Side-chain swaps in an antibody Fv directed at a bacterial DUF2087 protein

The target was a bacterial DUF2087 domain-containing protein: MPQLNLDDIPVAEQESILRAFFKEGPDGPLQSYPAQDKKKFVVLVQIAKMFELGTTYKALDVNLKIKSRFEDVATLRRDLIEFGLFERTPDGKEYRRLI

The starting binder was an antibody Fv: VH: EVQLQQSGPELVKPGASVKVSCKASGYTFTEQGMYWVKQSHGKSLEWIGYIATKKGFVSYNQKFKGKATLTVDKSSSTAFMHLNSLTSEDSAVYYCARYFWLDKTETSYWGQGTSVTVSS VL: DIVLTQSPASLAVSLGQRATISCKASQSLSSKDNNQLNWYQQKPGQPPKLLIYAASKRTSAIPARFSGSGSGTDFTLNIHPVQEEDAATYYCQQGYSLPLTFGGGTKLEIK

Predicted starting complex, target first:
């Protein structure tokens, strides 16, 4: 399986992906969620910037922050874990941004 | 119950490459990322990078970009670190570690370490 | 990169006395009520073992004689009373900013 590394994606390509999926700017709403993992990764890194590195958040706070950017909170929250940007408690009550 | 078992010591010549393995057991491998750490000559520890074991996202300490390559094999629950173009400065003990759980009584889990010695 | 400076580099403490180890960060490790500093113990031939996380919280099975304190840039690990099995090297580590960094270590010897 190919390994995802943000640094292997040219900056111009990253910016192109961000413009395509954040039509109102990188801090605005996510218009739609990409199908390709490379594009998901770029989008998820941008979403993760709402959170402080190494800080633990309650699930409700995570949901509210994501909801401000995209309607399908559960999909983004799951993928933040699956792409390794976050970890969570086994009971799903707390999340921590890792990267 | 959680265990990280690393491959054995490596004695190699300058210019060679090594691949260190870290086999995980006692937890769901794809739900936890893996950290790699270098410890030179009884000195302090240096973070090499992190790999998300489910999707393969990798974040490197800039110091180790181009030196280390992190990969995983999900089917064997094993993480790998490849070091290329070895020099005497790469001689160290290398650890894999699972990040600890903050709000439980549990602690970080570390492999036993893999000694890499680059003889000149 | 955040530099963590530990002091002293080594110390020798009599059984039953107090060992005090300092870790100073080149910038604040605090965010709201959270301090992103950990302490590890490492004995020869062993991997590091996490003692304290979030500056002051002990992990499971860590005796109460280990305590951490501090905030911002100044953090302290105290061991009181010191026991023979506490002879080890101690490292602080910050999780506030990438790259993750460690202090230079403090070697504790028992007199």
């Amino acid at each position: 399986m190919p390994q995802l590394n943000l640094d292997d994606i040219p900056v111009a390509e990253q910016e192109s992906i961000l413009r395509a999926f954040f039509k109102e700017g990188p801090d605005g709403p996510l218009q739609s969620y990409p199908a390709q993992d490379k594009k998901k990764f770029v989008v998820l890194v941008q979403i993760a910037k709402m959170f402080e590195l190494g800080t633990t958040y309650k699930a409700l706070d995570v949901n509210l922050k994501i909801k401000s950017r995209f309607e399908d909170v559960a999909t983004l929250r799951r993928d933040l874990i699956e792409f390794g940007l976050f970890e969570r408690t086994p009971d799903g009550k707390e999340y921590r941004r890792l990267i | 119950e959680v265990q990280l078992q690393q491959s054995g010591p490596e004695l190699v010549k300058p210019g060679a490459s090594v691949k260190v393995s870290c086999k995980a057991s006692g937890y769901t491998f794809t739900e936890q990322g893996m950290y790699w750490v270098k410890q030179s000559h009884g000195k302090s520890l240096e973070w090499i990078g992190y790999i998300a074991t489910k999707k393969g996202f990798v974040s490197y300490n800039q110091k180790f970009k181009g030196k280390a390559t992190l990969t995983v094999d999900k089917s064997s629950s094993t993480a790998f670190m490849h070091l290329n173009s070895l020099t005497s400065e790469d001689s160290a003990v290398y650890y894999c570690a699972r990040y600890f759980w903050l709000d439980k009584t549990e602690t970080s889990y570390w492999g036993q370490g893999t000694s890499v010695t680059v003889s000149s | 990169d955040i530099v963590l400076t530990q002091s002293p580099a080594s110390l020798a403490v009599s059984l039953g006395q107090r060992a005090t180890i300092s870790c100073k960060a080149s910038q604040s490790l605090s965010s709201k009520d959270n301090n992103q500093l950990n302490w590890y113990q490492q004995k020869p031939g062993q991997p590091p073992k996490l003692l304290i996380y979030a500056a002051s919280k002990r992990t499971s099975a860590i005796p109460a004689r280990f305590s951490g304190s501090g905030s911002g840039t100044d953090f302290t690990l105290n061991i009181h009373p010191v026991q023979e099995e506490d002879a080890a090297t101690y490292y602080c580590q910050q999780g506030y900013s990438l790259p993750l960094t460690f202090g230079g270590g403090t070697k504790l010897e028992i007199k």

Binder residues are marked HC (heavy chain) or LC (light chain) and numbered sequentially along each chain; unmarked residues belong to the target. All structures and effects on binding came from computational prediction, not laboratory measurement.

At the outset, CDR-H2 lay against a largely hydrophobic surface including Phe41, Phe83 and Ile99, paired with the Leu4 backbone and formed a salt bridge to Asp37. CDR-H3 reached Arg88 and Thr89, while the light chain met the loop from Glu52 to Gly54. Each round modified the best design so far, called the parent.

1. With HC K54R/LC N34L in place, predicted binding was weaker than for the parent. HC Lys54 had rested against Glu82, and LC Asn34 had grazed Gly54, Thr55 and Thr56. The variant could not be placed reliably and was dropped. Leucine may have suited that polar loop poorly, although neither swap was tested alone.

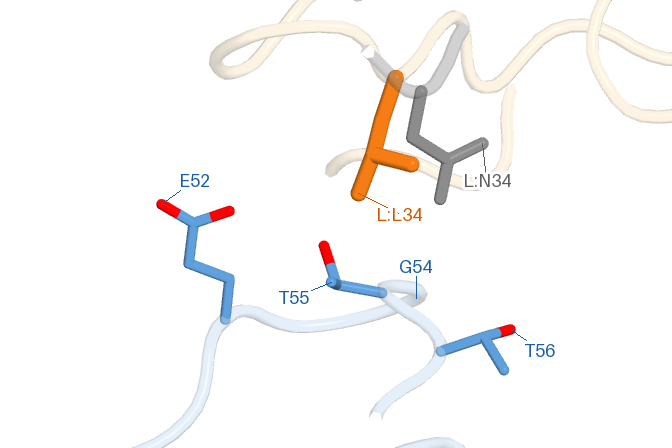
LC N34L overlaid on the parent's pose, with the old side chain gray, the new one orange and target Glu52, Gly54, Thr55 and Thr56 blue. In every panel, a dashed line is a polar contact in that particular model; the discussion ignores those that don't recur across predictions.

2. LC S31I/Y96S had essentially no effect on predicted binding, and the parent stayed. LC Ile31 replaced the serine's hydrogen bond to Glu52 with packing, perhaps an even exchange. LC residue 96 only brushed Leu53, whether tyrosine or serine.

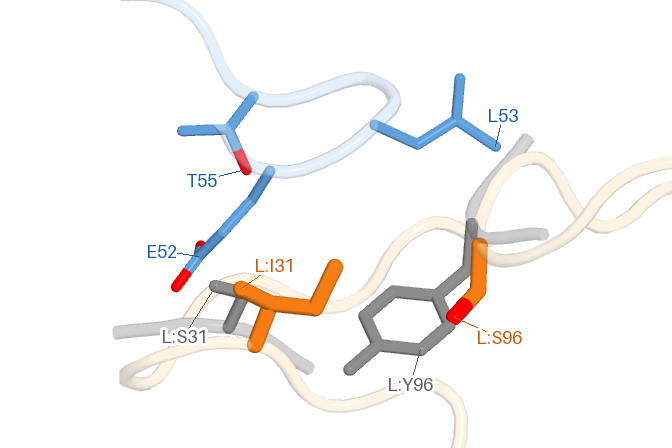
LC S31I/Y96S beside target Glu52, Leu53 and Thr55.

3. Under HC Y99I/LC S31T, the modelled interaction was largely unaffected, so the parent was kept. HC residue 99 lost its marginal contact with Glu87, and LC residue 31 gave up the Glu52 hydrogen bond to graze Thr55. HC Leu102 took over from HC Trp101 against Arg88 and Thr89, suggesting some flexibility in CDR-H3.

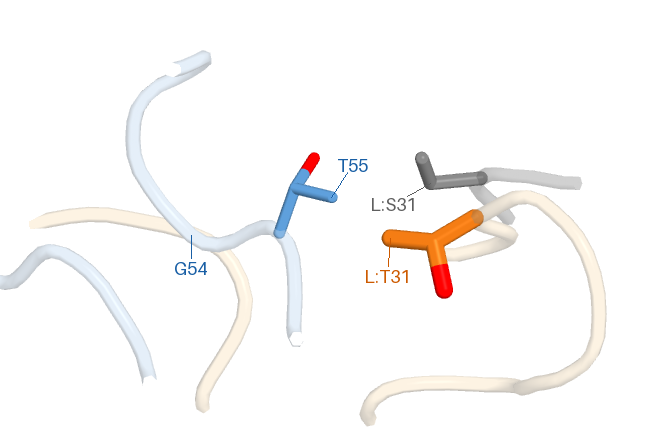
LC S31T near target Gly54 and Thr55, with the parent overlaid on the variant's pose.

4. HC I51F/S59R merited a look because it impaired predicted binding. HC Ile51 had skimmed Gln3, and HC Ser59 had lain against Ile99. The larger replacements may have crowded CDR-H2, but no dependable pose emerged to confirm this, and both were discarded.

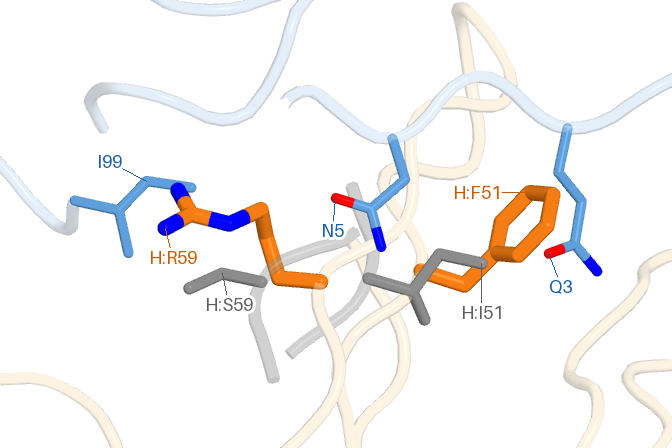
HC I51F/S59R with target Gln3, Asn5 and Ile99.

5. As far as predicted binding went, HC D103H/LC N34L was detrimental and was not kept. HC Asp103 had made no lasting target contact, whereas LC Asn34 had bordered Gly54 to Thr56. The variant's placement was uncertain. A second setback involving LC N34L cast suspicion on that leucine without isolating it.

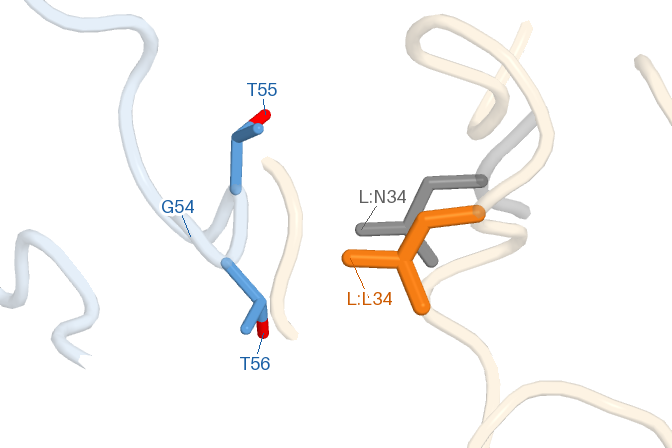
LC N34L beside target Gly54, Thr55 and Thr56.

6. With HC Y50R/F57E in place, computed binding was far weaker than for the parent, which was retained. HC Tyr50 had hydrogen-bonded to the Gly84 backbone and touched Leu98 and Ile99, while HC Phe57 had leaned on Phe41, Leu85 and Ile99. No convincing pose remained, plausibly because burying charges against these nonpolar side chains costs hydration and returns little.

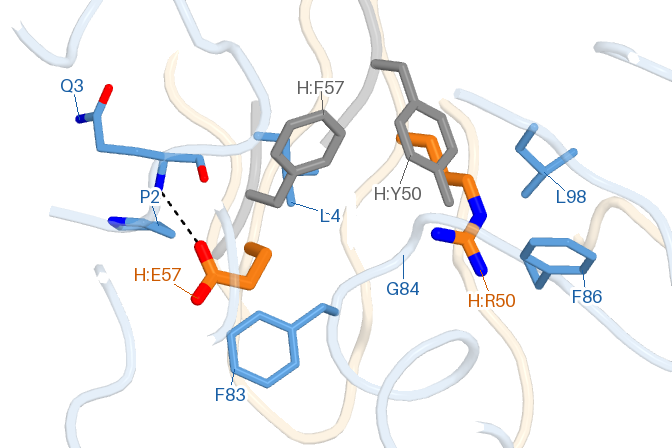
HC Y50R/F57E among target residues including Leu4, Phe83, Gly84 and Leu98.

7. HC S59V/Y99N had no appreciable effect on computed binding and was not adopted. HC Val59 met Ile99 as serine had, and HC Asn99 lacked the tyrosine's faint Glu87 contact. HC Lys55 lost its backbone hydrogen bond to Glu82, and HC Phe57 left Leu85 and Ile99, suggesting that these contacts were dispensable.

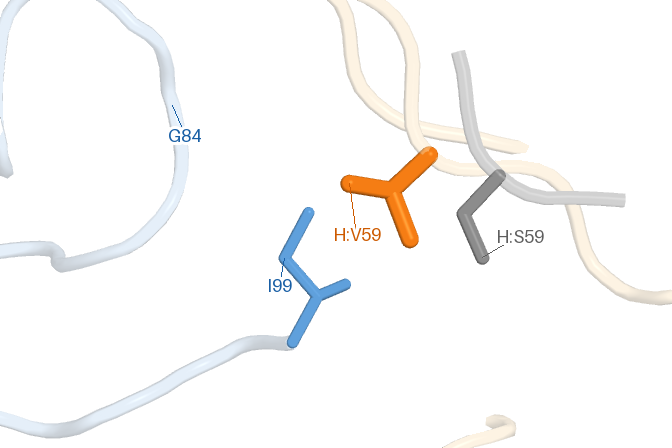
HC S59V near target Gly84 and Ile99.

8. Under HC K54R/Y99L, the predicted interaction was about unchanged, and the parent stood. HC Arg54 preserved the packing against Glu82, while HC Leu99 made no persistent contact. Gains elsewhere, including HC Phe100 against Arg96, may have offset losses such as HC Trp101 against Arg88. Tolerance of arginine here pointed further toward LC N34L as the liability in round 1.

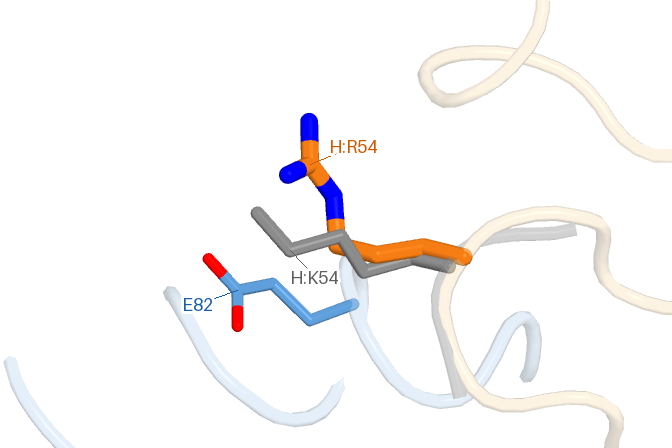
HC K54R beside target Glu82.

9. HC A52S/V58S was of interest because it weakened modelled binding. HC Ala52 had sat at the edge of Phe83 and Gly84, and HC Val58 had paired backbone to backbone with Leu4. Serine favors an extended strand less than valine does and might have loosened that pairing, but the variant had no reliable pose and was set aside.

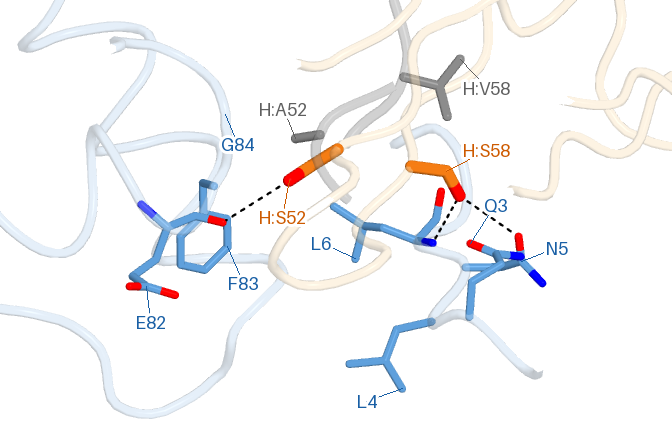
HC A52S/V58S with target residues including Gln3, Leu4, Phe83 and Gly84.

10. With HC F57V/LC Q36N in place, predicted binding was far stronger, and this variant became the parent. HC Val57 kept Phe41 but exchanged Leu85 and Ile99 for Leu4 and Phe83. LC Asn36 retained the glutamine's hydrogen bond to the Gly54 backbone and added one to Arg96. Further hydrogen bonds joined HC Tyr60 to Gln3, LC Ser31 to Thr55 and LC Asn34 to Gly54, although HC Tyr50 left Ile99 and HC Lys55 lost its backbone bond to Glu82. Smaller side chains of similar chemistry may have let both chains seat more closely.

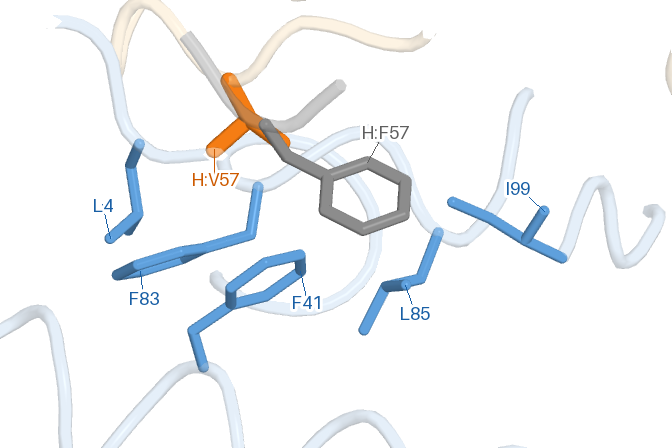
HC F57V among target Leu4, Phe41, Phe83, Leu85 and Ile99.

11. Under HC G56D/V57D, interaction was predicted to be strongly disfavored, leaving the parent unchanged. HC Gly56 had grazed Gln3 and Leu4, and HC Val57 had nestled among Leu4, Phe41 and Phe83. The variant found no trustworthy pose. As in round 6, charge facing this hydrophobic patch was a likely cause, though losing glycine's flexibility could also have contributed.

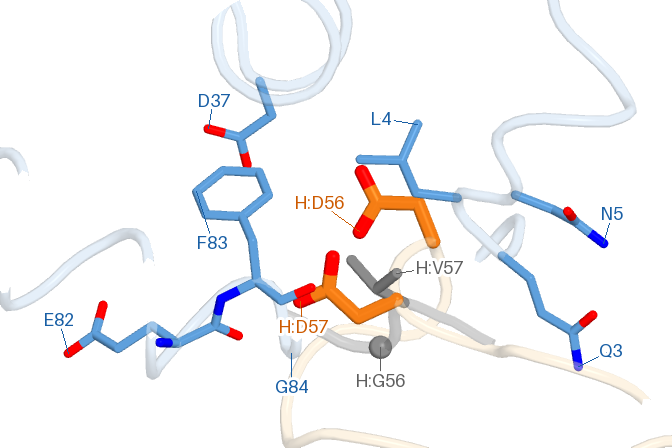
HC G56D/V57D overlaid on the parent's pose, near target residues including Leu4, Asp37, Glu82 and Phe83.

12. LC N36L/S97R deserved attention because it reduced expected binding. LC Leu36 still touched Gly54 but lacked the amide's hydrogen bonds to that residue and Arg96, a plausible reason for the decline. LC residue 97 remained peripheral to Leu53. Elsewhere, HC Leu102 reached Pro90 and HC Tyr50 lost its packing against Gly84. The swaps were dropped.

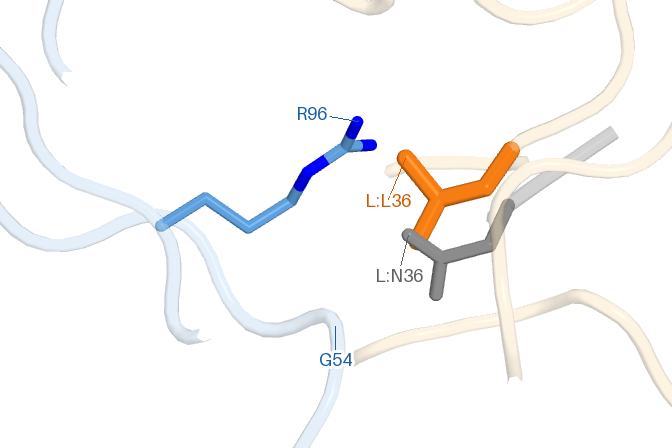
LC N36L with target Gly54 and Arg96.

13. For predicted binding, HC E31I/E106S was detrimental, and the parent remained. HC residue 31 skimmed Ile81 before and after, while HC residue 106 lost a faint contact with Pro90. HC Trp101 left Thr89, and HC Tyr50 regained Ile99. These small shifts did not explain the result.

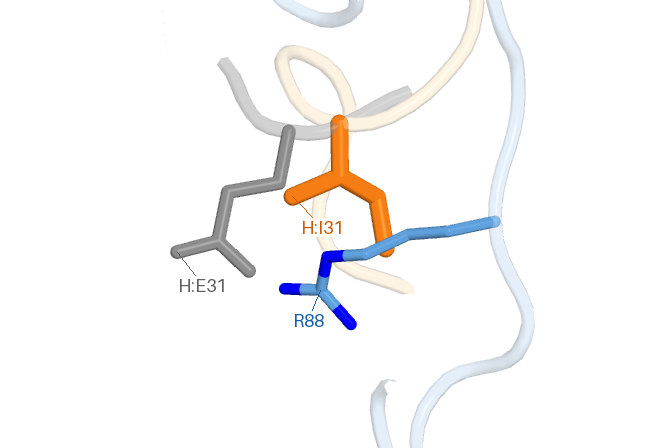
HC E31I with target Arg88.

14. With HC Y99S/LC G95S in place, modelled binding was stronger, giving a new parent. HC Tyr99 had by then been resting against Glu87, which the serine scarcely reached, and HC Tyr35 now packed there instead. LC residue 95 kept its backbone hydrogen bond to Arg96. HC Gln32 and LC Ser31 gained hydrogen bonds to the backbones of Arg88 and Leu53, respectively, while HC Trp101 left Thr89. Removing the ring may have made room for neighbors, but earlier pairs replacing it had been neutral, so serine itself, the partner swap or the changed parent could have mattered.

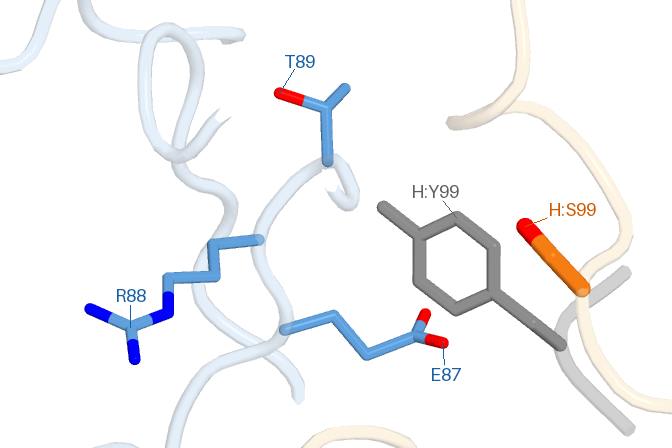
HC Y99S near target Glu87, Arg88 and Thr89.

15. HC G33L/W101F was favorable for predicted binding and was carried forward. HC Leu33 pressed against Glu87, where glycine had made no stable contact. HC Phe101 kept the tryptophan's contact with Arg96, gave up Thr56, and engaged Glu87 through packing and a hydrogen bond from its own backbone. HC Tyr50 and HC Gly56 regained hydrogen bonds to Gly84 and Leu4, respectively, while HC Gln32 lost its bond to Arg88. Together, the swaps appeared to improve the fit around Glu87.

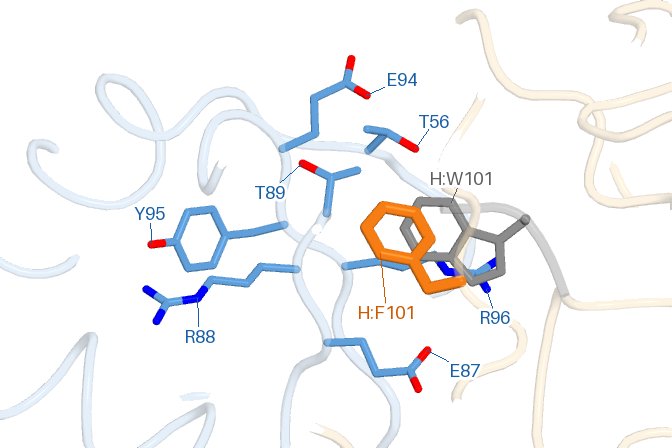
HC W101F among target residues including Thr56, Glu87 and Arg96.

The best design came from round 15 and combined HC G33L/F57V/Y99S/W101F with LC Q36N/G95S. Its interface was modelled with confidence, and its predicted binding was far better than that of the starting Fv.

Its sequence was: VH: EVQLQQSGPELVKPGASVKVSCKASGYTFTEQLMYWVKQSHGKSLEWIGYIATKKGVVSYNQKFKGKATLTVDKSSSTAFMHLNSLTSEDSAVYYCARSFFLDKTETSYWGQGTSVTVSS VL: DIVLTQSPASLAVSLGQRATISCKASQSLSSKDNNNLNWYQQKPGQPPKLLIYAASKRTSAIPARFSGSGSGTDFTLNIHPVQEEDAATYYCQQSYSLPLTFGGGTKLEIK

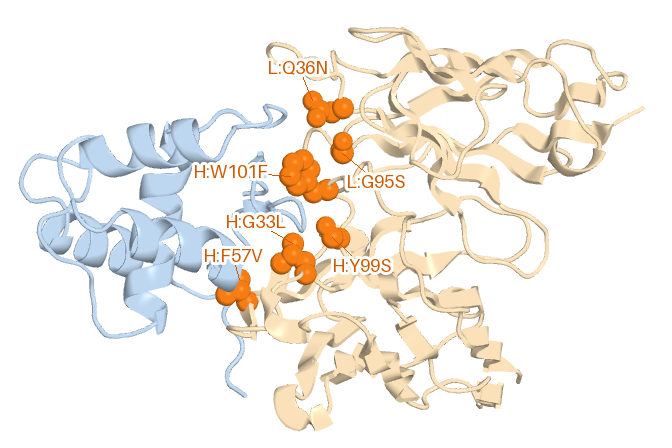
The whole final complex, with the target pale blue, the binder pale orange and side chains that differ from the start as orange spheres.

Overall, the predictions favored a binder that engaged three areas, although paired swaps left individual contributions inferred. The first was the patch of Leu4, Phe41 and Phe83, which suited a compact hydrophobic residue such as HC Val57. Around it, HC Gly56 and HC Val58 paired with the Leu4 backbone, HC Tyr50 bonded to Gly84, and HC Lys55 and HC Lys65 formed salt bridges to Asp37 and Asp7. The second was Glu87, best served by packing from HC Leu33, HC Tyr35 and HC Phe101, with hydrogen bonds from the latter two and a small HC Ser99 nearby. The third, the loop from Glu52 to Thr56 together with Arg96, favored short hydrogen-bonding side chains, particularly LC Asn34 and LC Asn36; LC Ser31 was more tolerant of change.

The predictions argued most strongly against charge at HC positions 50, 56 and 57. They also disfavored pairs that put leucine in place of either light-chain asparagine, added bulk at HC 51 and 59, introduced serines at HC 52 and 58, or removed the glutamates at HC 31 and 106.